# Varying an antibody Fv against a polyketide cyclase

The target is a polyketide cyclase from Actinomycetota, possibly a single domain of it.

Target sequence: MARYVGTVQSNRPADEVFEDLADFTSVAQWDPGVASCEHTGGRKGEVGCRFHVVQDTTGPDIGIDYAITEIEHPRRVVLRGTNAWLVSIDVIVVEPTATGCEVTYDATIKLKGPLALADPLMSLGLKRIGAKAKKGLTDHVNA

Starting Fv, numbered sequentially along each chain: VH: EVQLVESGGGLVKPGGSLKLSCAASGFTFSQHIMSWVRQTPEKRLELVAHINANSFFTYYPDTVKGRFTISRDNAKNTLYLQMSSLKSEDTAMYYCTRGGKLRRFADYWGQGTTLTVSS VL: DIVMTQSHKFMSTSVGDRVSITCKASQDVGNHVAWYQQRPGQSPKLLIYSASNRFTGVPDRFTGSGSGTDFTFTISSVQAEDLAVYYCQQYNSKPLTFGGGTKLEIK

Computed backbone of the complex, before any changes:
Amino acid sequence: MARYVGTVQSNRPADEVFEDLADFTSVAQWDPGVASCEHTGGRKGEVGCRFHVVQDTTGPDIGIDYAITEIEHPRRVVLRGTNAWLVSIDVIVVEPTATGCEVTYDATIKLKGPLALADPLMSLGLKRIGAKAKKGLTDHVNA
Amino acid sequence: EVQLVESGGGLVKPGGSLKLSCAASGFTFSQHIMSWVRQTPEKRLELVAHINANSFFTYYPDTVKGRFTISRDNAKNTLYLQMSSLKSEDTAMYYCTRGGKLRRFADYWGQGTTLTVSS
Amino acid sequence: DIVMTQSHKFMSTSVGDRVSITCKASQDVGNHVAWYQQRPGQSPKLLIYSASNRFTGVPDRFTGSGSGTDFTFTISSVQAEDLAVYYCQQYNSKPLTFGGGTKLEIK
Repeated sequence: MARYVGTVQSNRPADEVFEDLADFTSVAQWDPGVASCEHTGGRKGEVGCRFHVVQDTTGPDIGIDYAITEIEHPRRVVLRGTNAWLVSIDVIVVEPTATGCEVTYDATIKLKGPLALADPLMSLGLKRIGAKAKKGLTDHVNA
Repeated sequence: EVQLVESGGGLVKPGGSLKLSCAASGFTFSQHIMSWVRQTPEKRLELVAHINANSFFTYYPDTVKGRFTISRDNAKNTLYLQMSSLKSEDTAMYYCTRGGKLRRFADYWGQGTTLTVSS
Repeated sequence: DIVMTQSHKFMSTSVGDRVSITCKASQDVGNHVAWYQQRPGQSPKLLIYSASNRFTGVPDRFTGSGSGTDFTFTISSVQAEDLAVYYCQQYNSKPLTFGGGTKLEIK
């Protein structure tokens, strides 16, 4: 299991930032570990909206199918990503501040089955979580 | 050069329907938030509808909600406003406006198309 | 809805004067305010965003200031082509709302 919790500040209105991030296709613009993300089904902006993410690894790229499982517009969205080997839970919260907003990205990745104790970042060579993703998010929400 | 060209305005009876179009050029349309803003005969500006770049979120003020539908075709670089159940209060100049990539204020405005709702 | 109030509907001035147009929000909007100019017979165009940032190509004589609820748009030396209606707008919260406009007349 690997977990990342990052908090960044933005000078933009909370509603603007939330709607940008809740369209999860935006993750390909700010997370250097994500090669692509496209909407694949479900009603846009609602629970059940689905995406396909292609994640860069140290080895072959891997696909992860995400769905919005909870959305509380305009401040919170939860996405669940799965494939044959992993589950990812990504929680995005956007809170207004006096000068704009604060974004918290809380991602947990776990391997399925008997490998659940293994580190998914090391096992799959994932590049998605870490300081580079935090910098990318910061730059994106202040662009 | 950024260009926004509205079309489809005209004279319509109360209760009627009309569809506005906005042809966009000179920028990557699919990366921008787009809106319709109307200017009443009294020169007041009102947001009519808002749509983000990938159509994930739309917004309508209560005055038009349920009657107006904003949409976009990113392959054709075109923004639309479908209007129904038109009222005399909908009489206005309708502007297509471009937001920033992630910003809602309108950095470019079209020349507008006029809708008149009258018996 | 957040109401944006421009207390003066009309202001009269002369070329070379300094003029300030005010806008008050009914609740705190941070610095998320834009200012637009609409010359006679033209569509609006953006001058100022984020309360104080000039948009590309906007002359230096146009400035904006304020935060929270009180905002000011200033023309430091009015020119004849500045005859227009000026609108403030908040984009902090939906619905995005505009002020009623201030018409600047040049003597």

All structures and binding outcomes described here come from computation, and none has been measured.

## CDR-H2 and the surface around target Asp23

The first variant is VH N54Y/F56Q. VH Asn54 hydrogen-bonds to target Asp23 and, through the backbone, to Lys44, while VH Phe56 rests against target Asp23, His39, Lys44, Cys49 and Phe51. Against the target, this variant is predicted to perform far worse than the running best, here the starting design. No reliable pose emerges. Tyrosine may crowd a compact polar site, or glutamine may be a poor substitute for a well-surrounded ring.

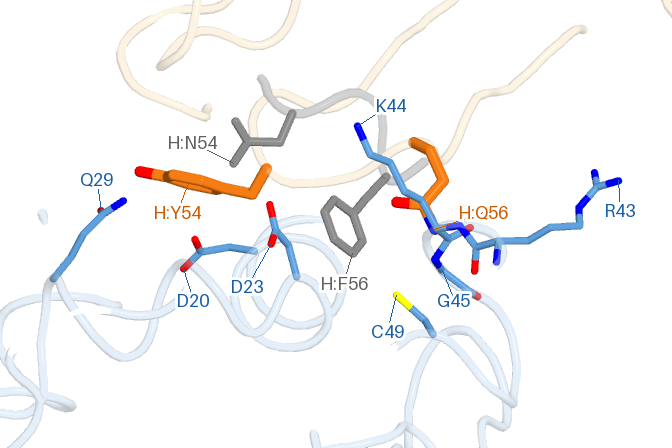
VH N54Y/F56Q near target Asp23, Lys44 and Cys49, with old side chains gray, new ones orange and target residues blue. In every panel, a dashed line is a polar contact in that particular model; the text counts only contacts that most of the models share.

In VH S55D/R104F, Ser55 only grazes target Lys44. VH Arg104, in CDR-H3, lies against target Asp15 and Glu16, makes backbone hydrogen bonds with both and forms a salt bridge with Glu19. For this variant, the modelled interface binds far worse, and its geometry is uncertain. Added negative charge may suit this acidic surface poorly, but the pair does not reveal which change is responsible.

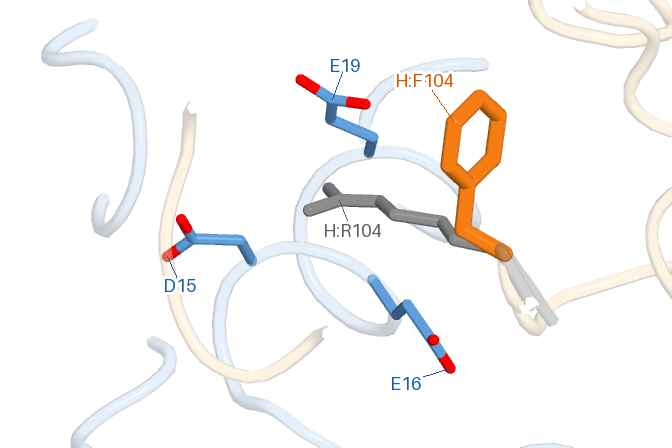
VH R104F beside target Asp15, Glu16 and Glu19.

VH N54P/VL S93L replaces the asparagine bonded to target Asp23 and Lys44, along with a CDR-L3 serine in faint contact with target Asp15. Following these changes, the target is predicted to be bound far worse than by the running best. The Fv cannot be placed with confidence. Proline has neither a polar side chain nor a backbone NH, so it plausibly disrupts the bonding at VH 54, although the leucine may also contribute.

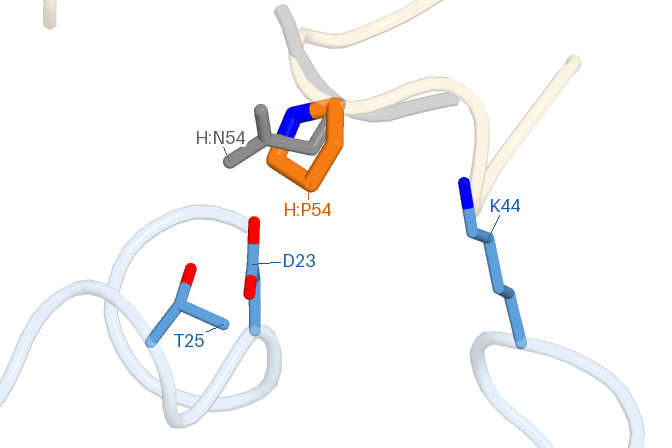
VH N54P beside target Asp23, Thr25 and Lys44.

## The aromatic pair of CDR-H2

VH F56D/F57A changes adjacent phenylalanines. Phe56 sits against target Cys49, Phe51 and their neighbours, and Phe57 against target Glu19, Ala22, Gly45, Ile71 and His73. Given these changes, the variant is expected to fall far short of the running best in binding the target. It yields no trustworthy complex. Removing both rings probably sacrifices much buried nonpolar surface, and the aspartate would bring a like charge toward target Asp23.

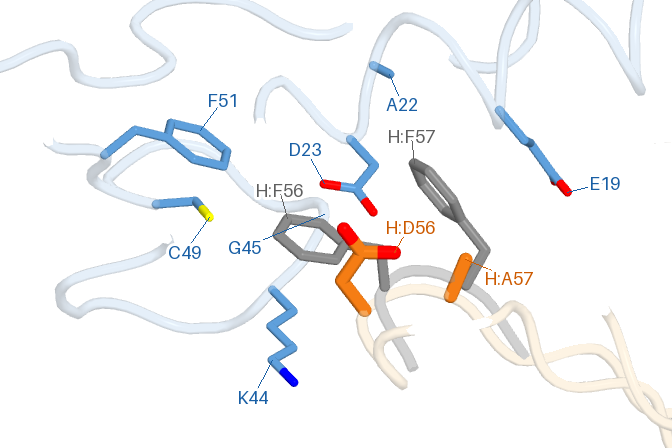
VH F56D/F57A among target Glu19, Ala22, Asp23, Cys49 and Phe51.

VH F56Q/F57K exchanges the same rings, which cover target Phe51 and Ile71 respectively, for long polar side chains. The predicted binding outlook is strongly negative, with no settled pose. Lysine could in principle pair with target Glu19, but flexible polar chains seem unable to replace the flat hydrophobic faces.

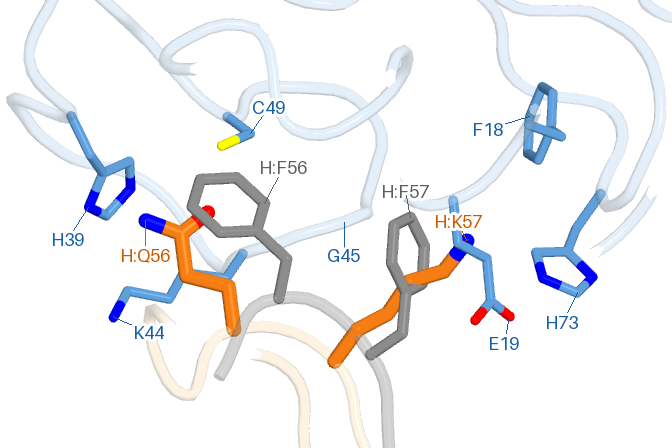
VH F56Q/F57K near target Glu19, Lys44, Cys49 and His73.

VH F57S/L102E alters the ring over target Ala22 and Ile71, together with CDR-H3 Leu102, which contacts target Arg12 and Asp20 and makes a backbone hydrogen bond to Arg12. Against the target, the variant is computed to perform far worse than the running best. Its contacts cannot be resolved. Serine would leave most of the ring's space empty, and glutamate, though attractive to target Arg12, could be repelled by Asp20.

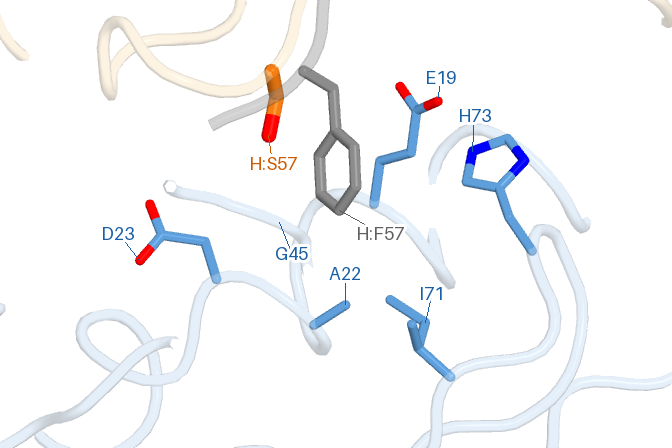
VH F57S near target Glu19, Ala22, Ile71 and His73.

VH F56S/VL S93M shrinks the residue lying on target Cys49 and Phe51 and lengthens the one that brushes target Asp15. For this variant, the interface is predicted to bind far worse, and no dependable arrangement is found. Since VL Ser93 makes so little contact, the missing ring is the likelier cause.

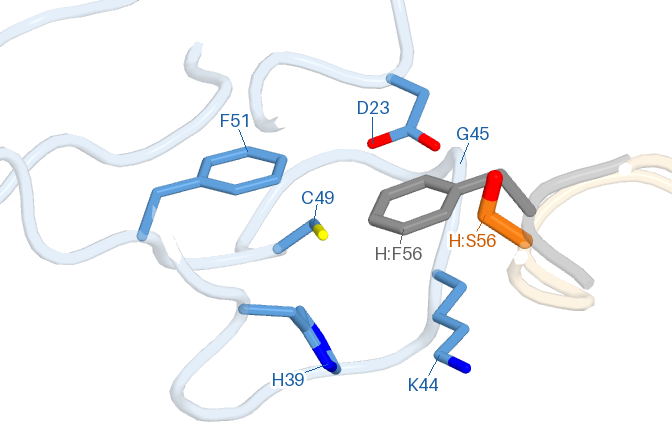
VH F56S near target Asp23, Lys44, Cys49 and Phe51.

## Contacts with the target loop at Asn11 to Pro13

VH F56L/VL Y91N combines a milder change to the ring on target Phe51 with replacement of VL Tyr91, which leans on target Pro13. Following these changes, the target is expected to be bound far worse than by the running best. The pose is again uncertain. Leucine may lack the reach of phenylalanine despite being hydrophobic, or the loss of a favourable aromatic contact with proline may be enough.

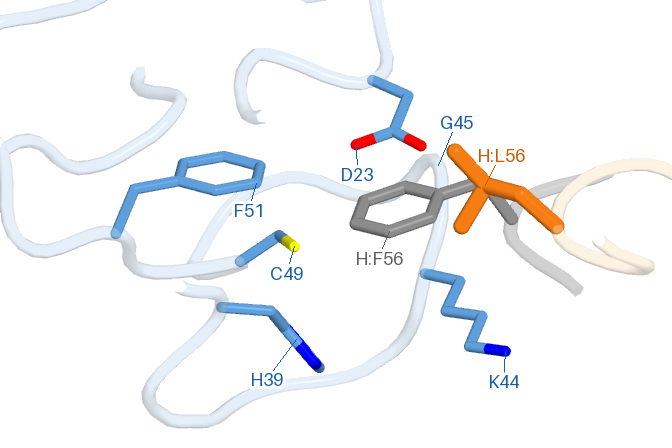
VH F56L near target His39, Lys44, Cys49 and Phe51.

VH F56K/VL H32D places charges at both ends of the interface. VH Phe56 adjoins target Lys44 and Phe51, while VL His32, in CDR-L1, hydrogen-bonds to the backbone of target Asn11 and rests on Pro13. Given this pair, the variant is expected to fall far below the running best in binding. No convincing pose results. The lysine would face a like charge in target Lys44, and the aspartate offers neither a ring nor a side-chain hydrogen-bond donor, so either could be at fault.

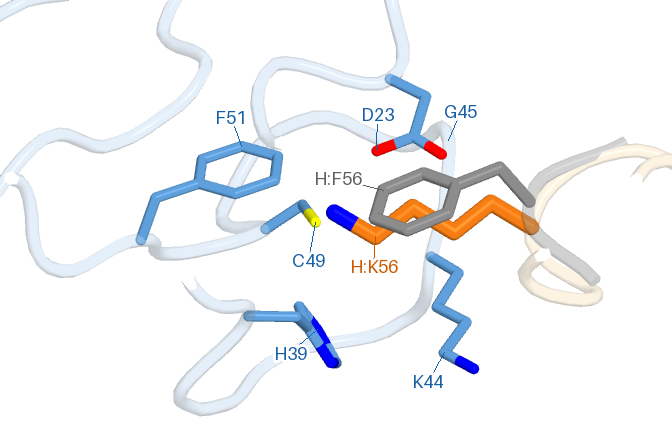
VH F56K near target Asp23, Lys44, Cys49 and Phe51.

VH N54D/L102E makes acids of the asparagine bonded to target Asp23 and the leucine against target Arg12 and Asp20. The computed binding outlook is strongly negative, and the complex is poorly defined. Each new carboxylate would lie near a target aspartate, which makes repulsion a reasonable explanation.

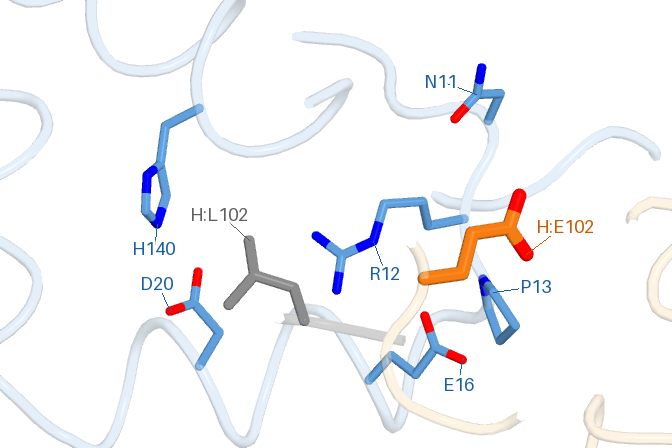
VH L102E near target Arg12, Pro13, Glu16 and Asp20.

## The acidic helix from target Asp15 to Asp20

VH A53P/VL S93N changes a CDR-H2 alanine with no lasting target contact and the serine that skims target Asp15. Against the target, this variant is predicted to perform better than the running best, and both changes are carried forward. Neither new residue contacts the target consistently, and VH Phe57 loses its contact with target Ile71, so the contacts do not explain the gain. Proline may stiffen CDR-H2 in a useful shape, but this is conjecture.

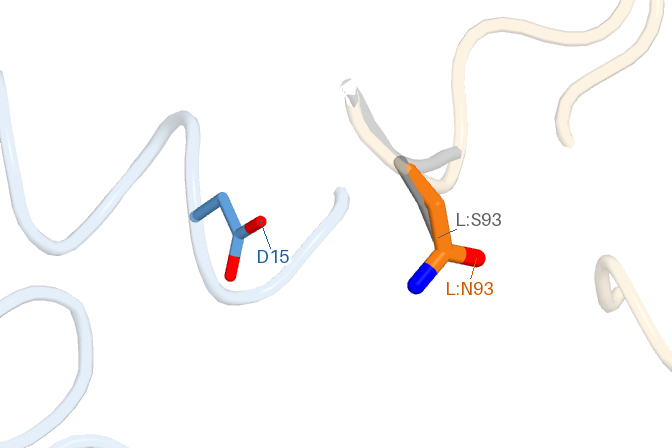
VL S93N with target Asp15.

In VH N52K/K101H, Asn52 hydrogen-bonds to target Glu19, whereas Lys101 has no regular partner on the target. For this variant, the modelled interface binds far worse, with no credible pose. Although lysine complements the charge of target Glu19, it may be too long for position 52. The change at 101 also removes a positive charge and could reshape CDR-H3.

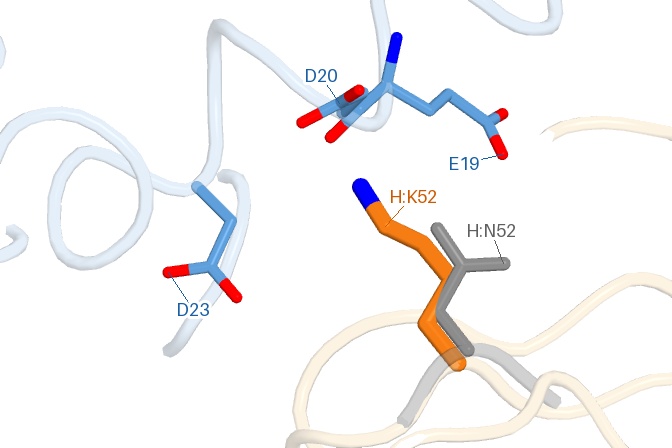
VH N52K near target Glu19, Asp20 and Asp23.

VH N54S/R104F revisits two positions. In the running best, Asn54 hydrogen-bonds to target Asp23, Thr25 and Lys44, and Arg104 spans target Asp15 and Glu16 while pairing with Glu19. Following these changes, the target is predicted to be bound better than by the running best, and the variant takes its place.

VH Ser54 keeps the bond to target Asp23 and the backbone bond to Lys44, but not the one to Thr25. VH Phe104 lies across target Asp15, Glu16 and Glu19 and retains the backbone bond to Glu16, giving up the salt bridge and the bond to Asp15. Packing along the helix may compensate for the lost charge, though the gain cannot be assigned to either change. The earlier result with VH S55D/R104F now points toward Asp55, with the caveat that the backgrounds differ.

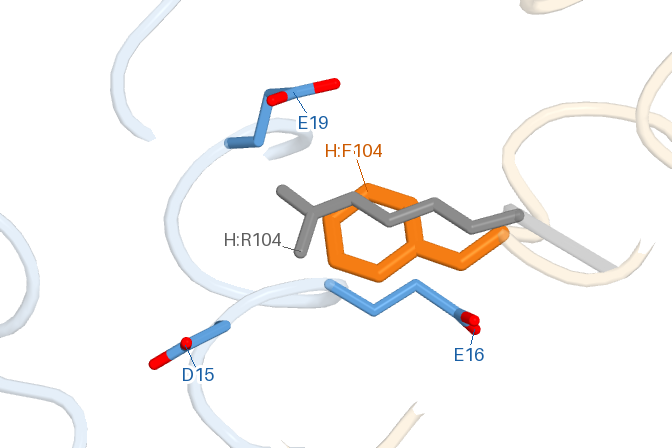
VH R104F against target Asp15, Glu16 and Glu19.

VH N52T/S54D alters Asn52, now only in marginal contact with target Glu19, and the serine bonded to target Asp23 and Lys44. Given these changes, the variant is expected to fall far short of the running best in binding the target. No pose is well supported. As with N54D, a carboxylate at VH 54 would confront target Asp23 where a hydrogen-bond donor previously sat.

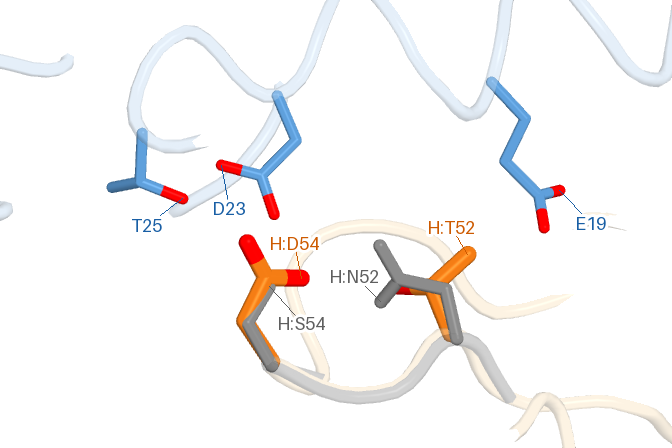
VH N52T/S54D near target Glu19, Asp23 and Thr25.

VH N52T/G100Y makes the same change at the asparagine bordering target Glu19 and replaces a CDR-H3 glycine that has no persistent target contact. The predicted binding outlook is positive, and both changes are kept. VH Thr52 packs against target Glu19, Tyr100 makes no stable contact, and Leu102 loses its backbone bond to target Arg12. Closer packing or an indirect effect on CDR-H3 could account for the gain. Because threonine is accommodated here, Asp54 becomes the likelier liability in the preceding variant.

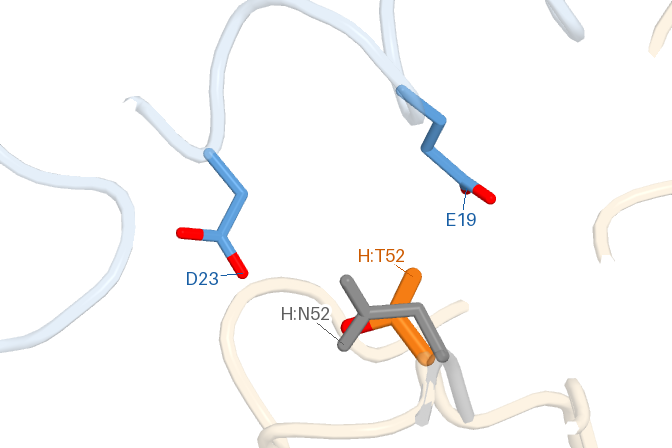
VH N52T near target Glu19 and Asp23.

## The interface as a whole

The best design overall carries VH N52T/A53P/N54S/G100Y/R104F and VL S93N. It has a confidently modelled interface and is predicted to bind far better than the starting Fv.

Final sequence: VH: EVQLVESGGGLVKPGGSLKLSCAASGFTFSQHIMSWVRQTPEKRLELVAHITPSSFFTYYPDTVKGRFTISRDNAKNTLYLQMSSLKSEDTAMYYCTRGYKLRFFADYWGQGTTLTVSS VL: DIVMTQSHKFMSTSVGDRVSITCKASQDVGNHVAWYQQRPGQSPKLLIYSASNRFTGVPDRFTGSGSGTDFTFTISSVQAEDLAVYYCQQYNNKPLTFGGGTKLEIK

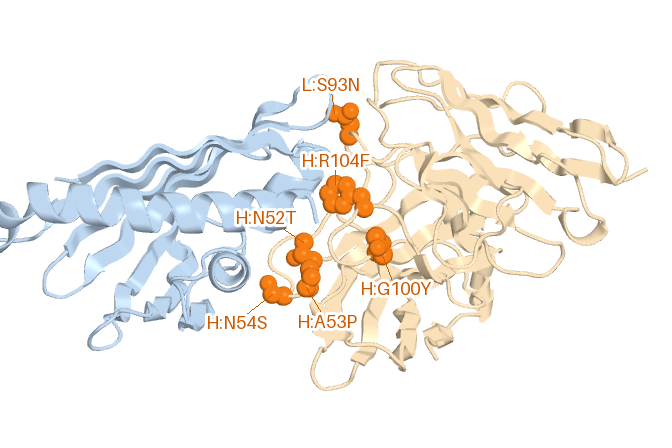
The final complex, with the target pale blue, the Fv pale orange and side chains that differ from the start as orange spheres.

The predictions favor aromatic rings at VH 56 and 57, over the target patch that includes Ala22, Gly45, Cys49, Phe51, Ile68 and Ile71. Every variant lacking either ring fares far worse, although none tests the change alone. Beside them, VH 54 suits a small neutral hydrogen-bond donor, serine or asparagine, facing target Asp23.

Along the acidic helix, the favored design mixes packing with polar bonds. Target Glu19 is met by VH Thr52 and Phe104, a hydrogen bond from VH His50 and a salt bridge from VL Lys94. VH Arg103 pairs with target Glu16 despite lying near Arg12, and VH Leu102 rests on target Asp20. VL His32 and Tyr91 supply rings against target Pro13.

The predictions argue against acids at VH 54, 55 and 102, tyrosine or proline at VH 54, lysine at VH 52 and removal of the rings on target Pro13, though each warning rests on paired changes. Overall, they favor keeping the aromatic contacts and placing compact, uncharged side chains at VH 52 and 54, next to the target's carboxylates.